A nanobody against an ArsR family protein from Mesorhizobium metallidurans

We started with a 113-residue nanobody, modelled on its target, a bacterial regulatory protein of the ArsR family from Mesorhizobium metallidurans. Every structure and binding outcome here was computed, and none was measured.

Target sequence: MAETLSIDDYAKIFAALSEPMRLRMIQMIDDTDEMACTKLVETLGLAKATISYHVKILSQANLIRVRKQGRNYFYKARRDVLDNALKGVRQNLQKQRVAKNPPTGEVRAA

Starting nanobody: QVQLVESGGGLVQPGRSLRLSCAASGYIGRILLMAWYRQAPGKQRELVASILDNGNANYADSVKGRFTISRDNGKNTVYLQMNSLKPEDTAVYYCNVNANNYWGQGTQVTVSS

In silico complex, binder last:
């Protein structure tokens, strides 16, 4: 779904990861198949509202998927989204270097 | 592939102290959160204390003021200093990293009344 990212998409992803707690949370979520909201609240010792705030930012950046079952929330990391974003930014910088080749003097035959 | 080795448990009289340690090995990523859990017979495993890589600690209400969690980031080792031990602290103590699903064998703490 997010194979090609806009500049705004990149900005949202990196803004979501610019906060140390969110960097910790995404790695902790990724360390298991699915992370319960209650486990994050328990182990981090943060208020549920604080966890929800950070989760919303990660979810809006498409870095995690949220599943609701009744009153319970479960999170799964989207490694593919992060990996694609990092590759895309690096590739764009490399394209600018490679694309500086001077044009040939040859007129195309077409 | 993650290995967790808990140690330092034993049998002690009420009011005494114990120091638990847990070394984590085989973990490829960064260890951000280290924690101690305990499980008494017939009860669910419960959080005792946790500590982030920046030193911020969190404690269960039942152990606040008596237990101190600490860590050595260079050794990927977490410690639990348990003071003023009570019979209700009797349990198998387990460490955990990053709130994941990997568990060691734990270390038995018995506080005899």
């Amino acid at each position: 779904m997010a194979e090609t990212l806009s500049i705004d998409d990149y900005a949202k992803i990196f803004a979501a990861l610019s906060e140390p707690m969110r960097l910790r949370m995404i790695q902790m979520i990724d360390d298991t198949d699915e992370m319960a909201c209650t486990k994050l609240v328990e182990t981090l010792g943060l208020a549920k509202a604080t966890i929800s705030y950070h989760v919303k930012i990660l979810s809006q950046a498409n870095l995690i998927r949220v599943r609701k079952q009744g009153r319970n929330y479960f999170y799964k990391a989207r490694r593919d989204v992060l990996d694609n974003a990092l590759k895309g930014v690096r590739q764009n910088l490399q394209k600018q270097r490679v694309a500086k080749n001077p044009p040939t003097g040859e007129v195309r035959a077409a | 592939q993650v290995q967790l080795v808990e140690s330092g448990g034993g049998l002690v009289q009420p009011g005494r102290s114990l120091r638990l340690s847990c070394a984590a090995s085989g973990y490829i990523g960064r260890i951000l959160l280290m924690a101690w859990y305990r499980q008494a017979p017939g009860k669910q495993r419960e959080l005792v204390a946790s500590i982030l890589d920046n030193g911020n600690a969190n404690y269960a209400d039942s152990v606040k003021g008596r237990f101190t969690i600490s860590r050595d980031n260079g050794k990927n080792t977490v410690y639990l200093q348990m003071n003023s031990l009570k019979p209700e602290d009797t349990a198998v103590y387990y460490c955990n990293v990053n709130a994941n699903n990997y568990w060691g064998q734990g270390t038995q703490v018995t506080v005899s009344s």

Numbering runs sequentially along each chain, without an antibody numbering scheme. The nanobody sat on a mostly helical surface. In CDR1, Y27 hydrogen-bonded to target D31, L32 lay against target R24 and Q27, and L33 against target M28 and T43. In CDR2, D53 formed a salt bridge with target R24, while S50 and N58 hydrogen-bonded to the backbone of target T43 and E42, respectively. Framework L47 also rested on that E42.

In CDR3, N98 and N101 hydrogen-bonded to target D31 and T32, respectively, and A99 nestled against target M35, K39 and T43. Each step mutated the nanobody and was compared with the baseline, the best design up to that point.

Step 1. D53R greatly reduced predicted binding. The aspartate in CDR2 had paired with target R24, and the variant could not be placed on the target with confidence. Arginine put a positive charge opposite another, so an attraction probably became a repulsion.

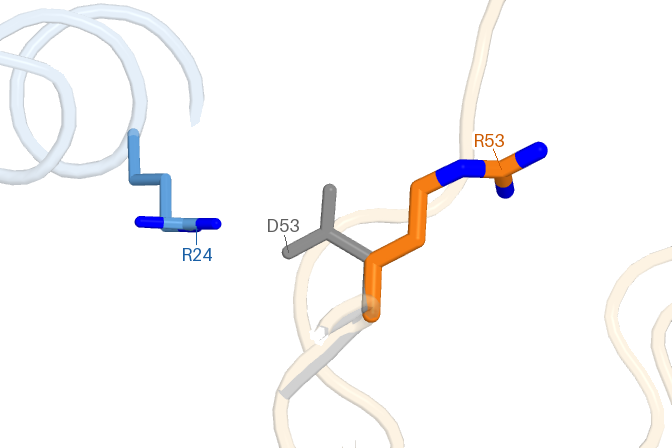
D53R overlaid on the baseline pose near target R24, with the old side chain in gray, the new one in orange and target residues in blue. Only one of the repeated predictions is pictured each time, with dashes for its possible hydrogen bonds; a bond that most other predictions lack is treated as absent in the text.

Step 2. L33G+N98F was predicted to be strongly deleterious. L33 had covered target M28 and T43, and N98 had hydrogen-bonded to target D31. Glycine offers no side chain for packing, and a phenylalanine ring cannot replace an amide's hydrogen bond. No reliable pose emerged, and either mutation could have been responsible.

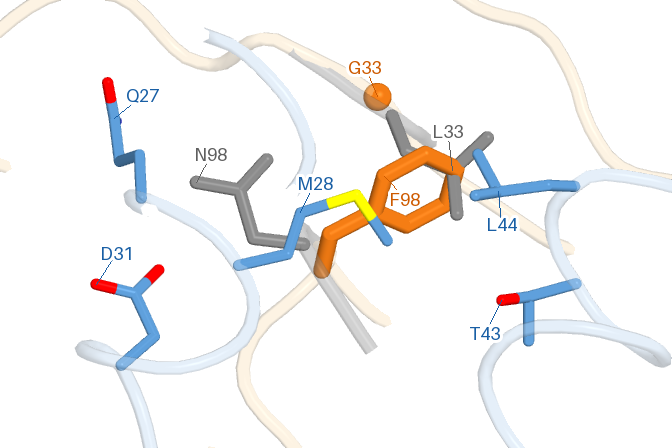
L33G+N98F overlaid on the baseline pose, with target Q27, M28, D31, T43 and L44.

Step 3. With S50T, the design ranked far lower. The serine had hydrogen-bonded to the backbone of target T43, whereas the variant had no dependable binding pose. Threonine keeps the hydroxyl but adds a methyl group, which suggests that this CDR2 position needed a precise fit as well as the right chemistry.

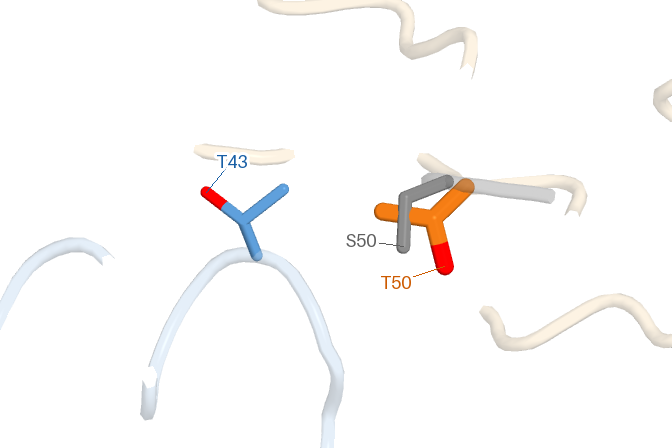
S50T beside target T43.

Step 4. A99D was predicted to impair binding severely. The alanine had tucked against target M35, K39 and T43, with a backbone hydrogen bond to K39. Despite that nearby lysine, aspartate gave no convincing complex. Pushing a larger, charged group into a snug and partly nonpolar site may have cost more than any attraction repaid.

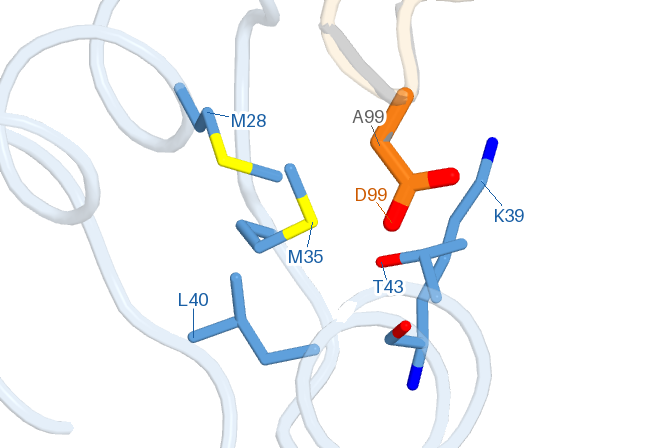
A99D overlaid on the baseline pose, with target M28, M35, K39, L40 and T43.

Step 5. The L33N variant was predicted to bind much more weakly. Leucine had rested on target M28 and T43, and with asparagine the pose became uncertain. The two side chains are similar in size, so the likely problem was a polar amide on a patch suited to hydrocarbon.

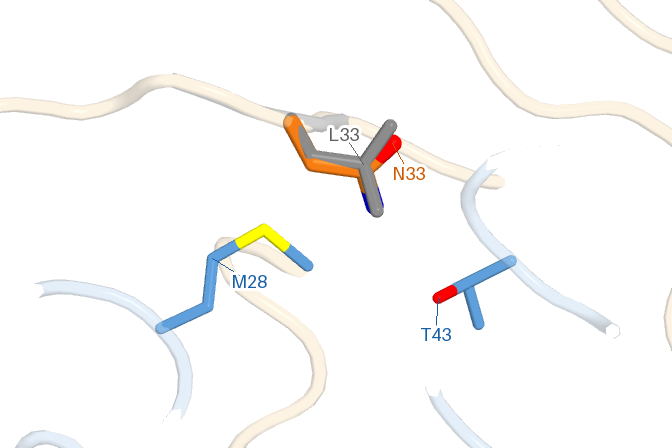
L33N overlaid on the baseline pose, with target M28 and T43.

Step 6. R30K+D53Y ranked far below the baseline and yielded no trustworthy pose. R30 in CDR1 had only grazed target Q27, and lysine preserved its charge. Tyrosine, however, removed the charge that D53 had offered target R24. That loss would fit step 1, although the two mutations were not separated.

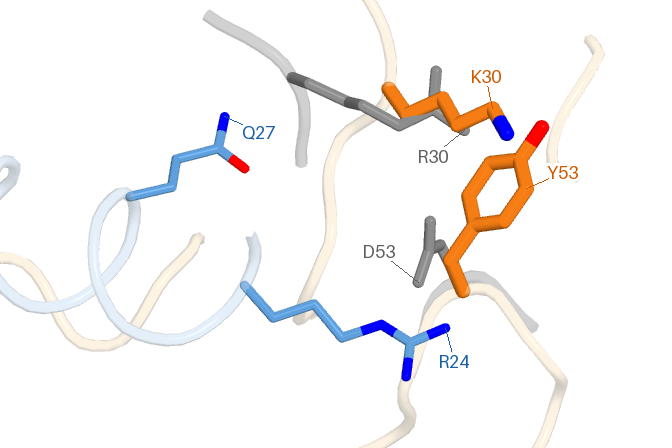
R30K+D53Y with target R24 and Q27.

Step 7. For G29M+N100T, predicted binding was sharply reduced. G29 in CDR1 had made no consistent contact, and N100 in CDR3 had only brushed target D31 and K39. The variant had no well-defined placement, and such faint starting contacts explained neither the drop nor which mutation caused it.

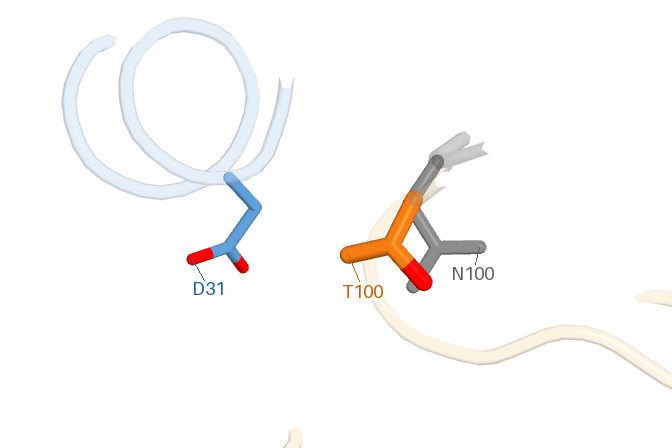
N100T near target D31.

Step 8. G29H+N98M was predicted to be highly deleterious, leaving the pose unresolved. The glycine had no steady partner to lose, but N98 had both touched and hydrogen-bonded to target D31. Methionine's side chain cannot donate that bond. Both replacements of N98 had now fared poorly, though each came with a second mutation.

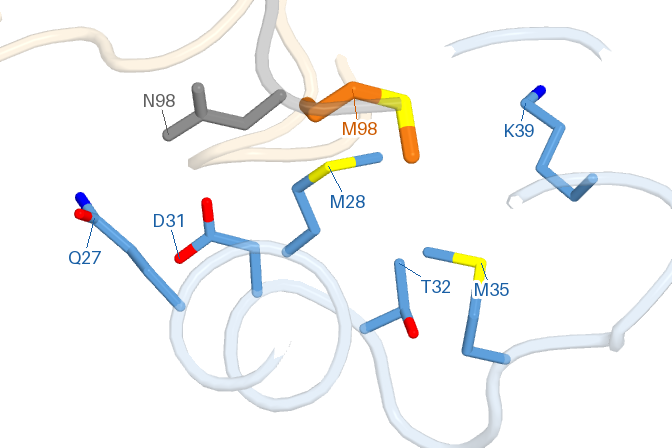
N98M among target Q27, M28, D31, T32, M35 and K39.

Step 9. L32Y was predicted to weaken binding greatly. The leucine had lain against target R24 and Q27, on the face of a helix, and the tyrosine variant found no reliable position. A long, rigid aromatic side chain was probably too bulky for that space.

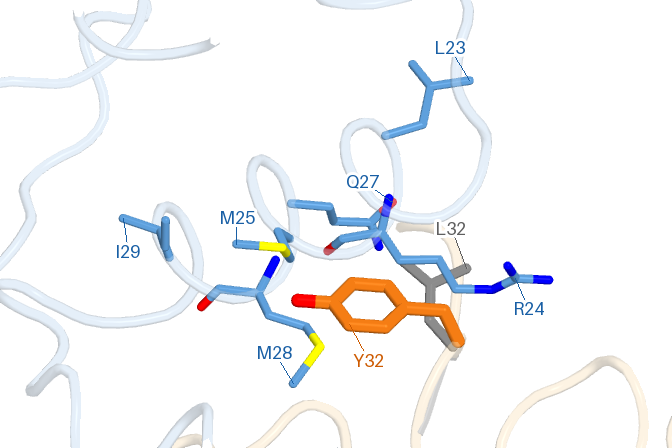
L32Y overlaid on the baseline pose, with target L23, R24, M25, Q27, M28 and I29.

Step 10. R30S ranked much lower. The arginine had made only a glancing contact with target Q27, yet the serine variant could not be confidently placed. That contact did not explain so large an effect. Positive charge might have mattered, but step 6, where lysine came with another mutation, could not settle the question.

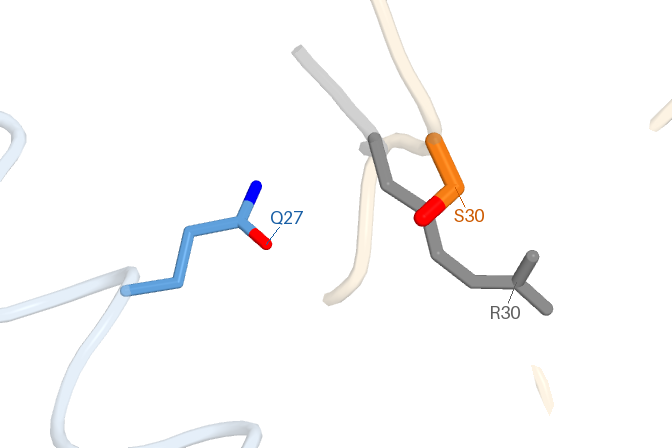
R30S overlaid on the baseline pose, with target Q27.

Step 11. With L32D, predicted binding was greatly reduced. Leucine's packing on target R24 and Q27 gave way to an uncertain pose. An acid might seem a natural partner for arginine, but this position apparently needed nonpolar contact with the stems of those side chains. The starting design was still the baseline.

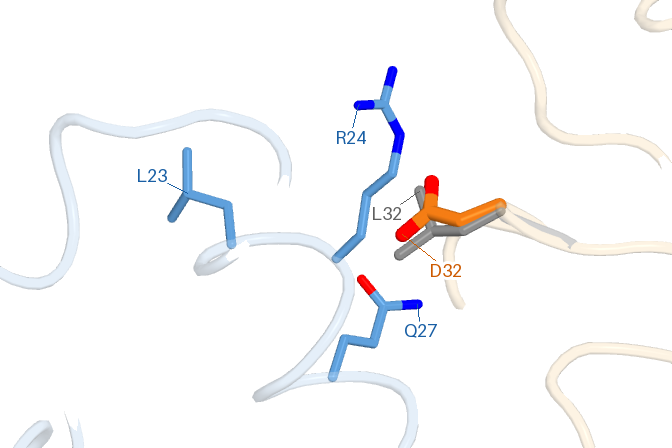
L32D overlaid on the baseline pose, with target L23, R24 and Q27.

Step 12. G29R+N58P improved predicted binding. Where glycine had made no steady contact, R29 formed salt bridges with target D30 and D31, although it also came near the like-charged target R79. P58 kept the asparagine's packing on target G45 but gave up its hydrogen bond to the backbone of target E42.

Elsewhere, nanobody L52 settled against target L44 and nanobody N54 against target R24, while A99 lost its backbone hydrogen bond to target K39. The new charge pairing, which methionine and histidine were poorly equipped to provide, was a plausible source of the gain, but so was the added CDR2 packing. Neither mutation was tested alone, and both entered the new baseline.

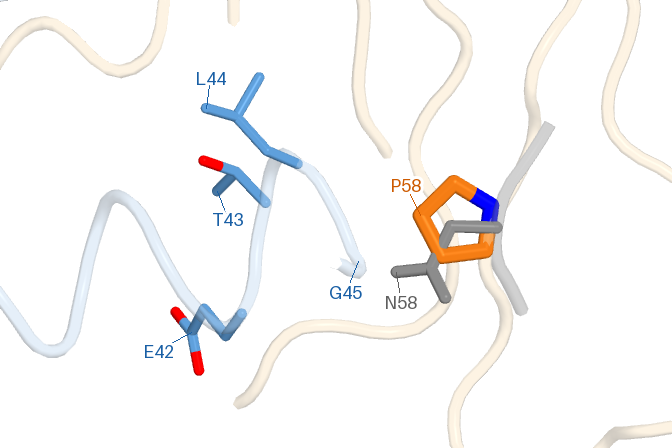
N58P with target E42, T43, L44 and G45.

Step 13. L32V was predicted to be beneficial. Valine kept leucine's contacts with target R24 and Q27 and also reached target M28. Nanobody N98 now packed on that methionine too, and A99 gained packing on target M35, while R30 lost a backbone hydrogen bond to target Q27. Unlike tyrosine or aspartate, valine is both compact and nonpolar, which may have let the loops seat more closely. It joined G29R+N58P in the baseline.

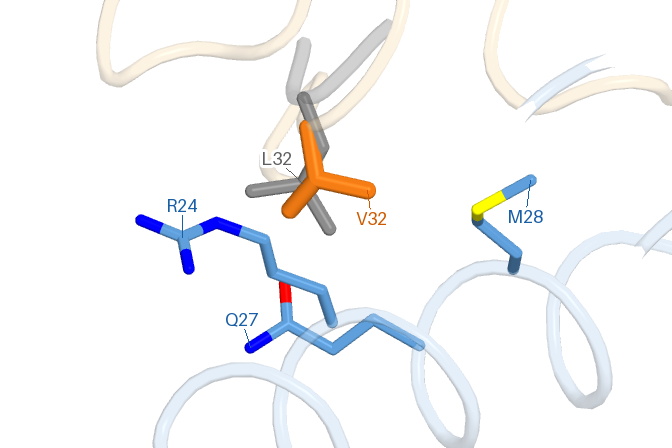
L32V with target R24, Q27 and M28.

Step 14. The L33F variant ranked far lower than this baseline. Phenylalanine touched target M28 and T43 just as leucine had, but nanobody A99 lost its packing on target M35. The larger ring may have propped CDR3 away from the surface. Taken with the glycine and asparagine variants, this suggested that position 33 needed both leucine's nonpolar character and its size.

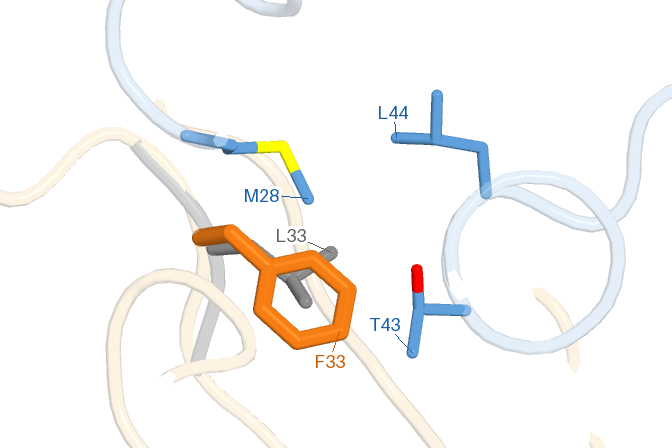
L33F with target M28, T43 and L44.

Step 15. S50G was predicted to impair binding heavily. Glycine removed the hydroxyl available for serine's hydrogen bond to the backbone of target T43, and no credible pose remained. Since threonine had also fared badly, the site seemed to call for a hydroxyl with no extra bulk.

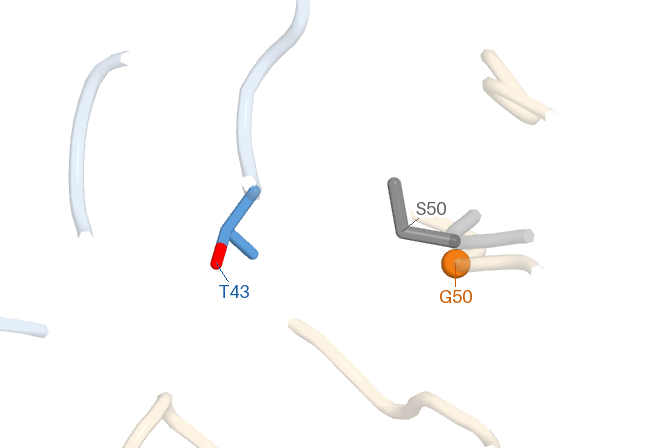
S50G beside target T43.

Step 16. D53P+V97Q was predicted to bind far more weakly, with no settled pose. Proline removed the salt bridge from D53 to target R24 and would also constrain the CDR2 backbone. V97 in CDR3 had scarcely reached target D31. The pair could not be disentangled, but every variant lacking D53 had ranked far lower.

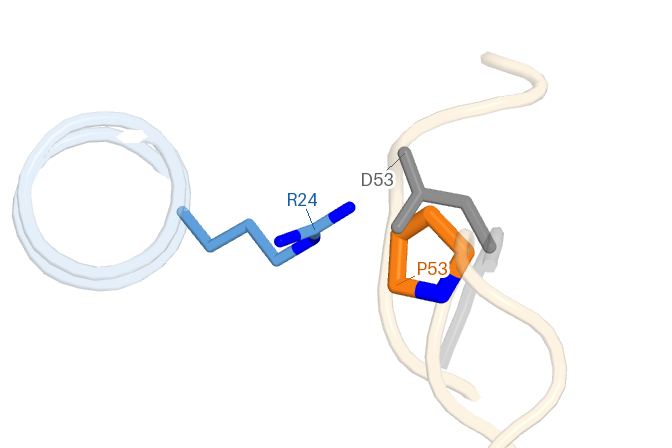
D53P overlaid on the baseline pose, with target R24.

The best design was the one from step 13, carrying G29R+L32V+N58P. It ranked far higher than the starting nanobody, and its interface was predicted with confidence.

Final nanobody: QVQLVESGGGLVQPGRSLRLSCAASGYIRRIVLMAWYRQAPGKQRELVASILDNGNAPYADSVKGRFTISRDNGKNTVYLQMNSLKPEDTAVYYCNVNANNYWGQGTQVTVSS

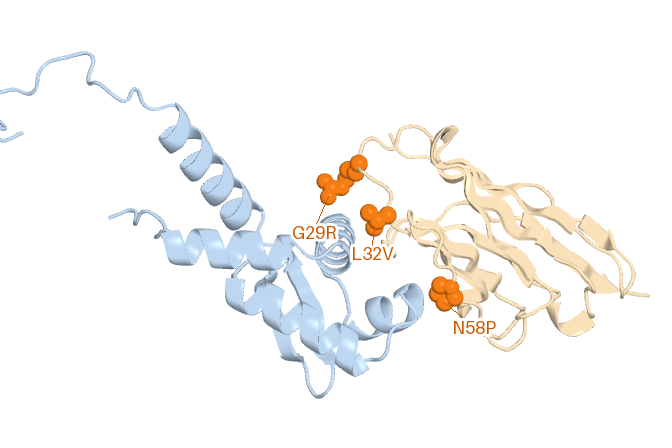
The whole final complex, with the target in pale blue, the nanobody in pale orange and the side chains that differ from the start as orange spheres.

So what does this target want from a binder? The predictions favor closely fitted nonpolar side chains at the center: valine at nanobody position 32 against target R24, Q27 and M28, leucine at 33 against target M28 and T43, and alanine at 99 against target M35 and K39.

Around that center, they favor matched polar partners: aspartate at 53 for target R24, and serine at 50 for the backbone of target T43. Target D31 was a hub in the final model, hydrogen-bonding to nanobody Y27, N98 and N100 and sharing nanobody R29 with target D30. Arginine at 29 and proline at 58, which lay against target G45, were favored as a pair. Arginine at 30 also seems worth keeping, for reasons its contacts left unclear.

The predictions argue against aromatic bulk at 32 or 33, acids at 32 or 99, a polar side chain at 33, and a positive charge facing target R24 from position 53. At position 50, even adding a methyl group or trimming serine to glycine was strongly disfavored.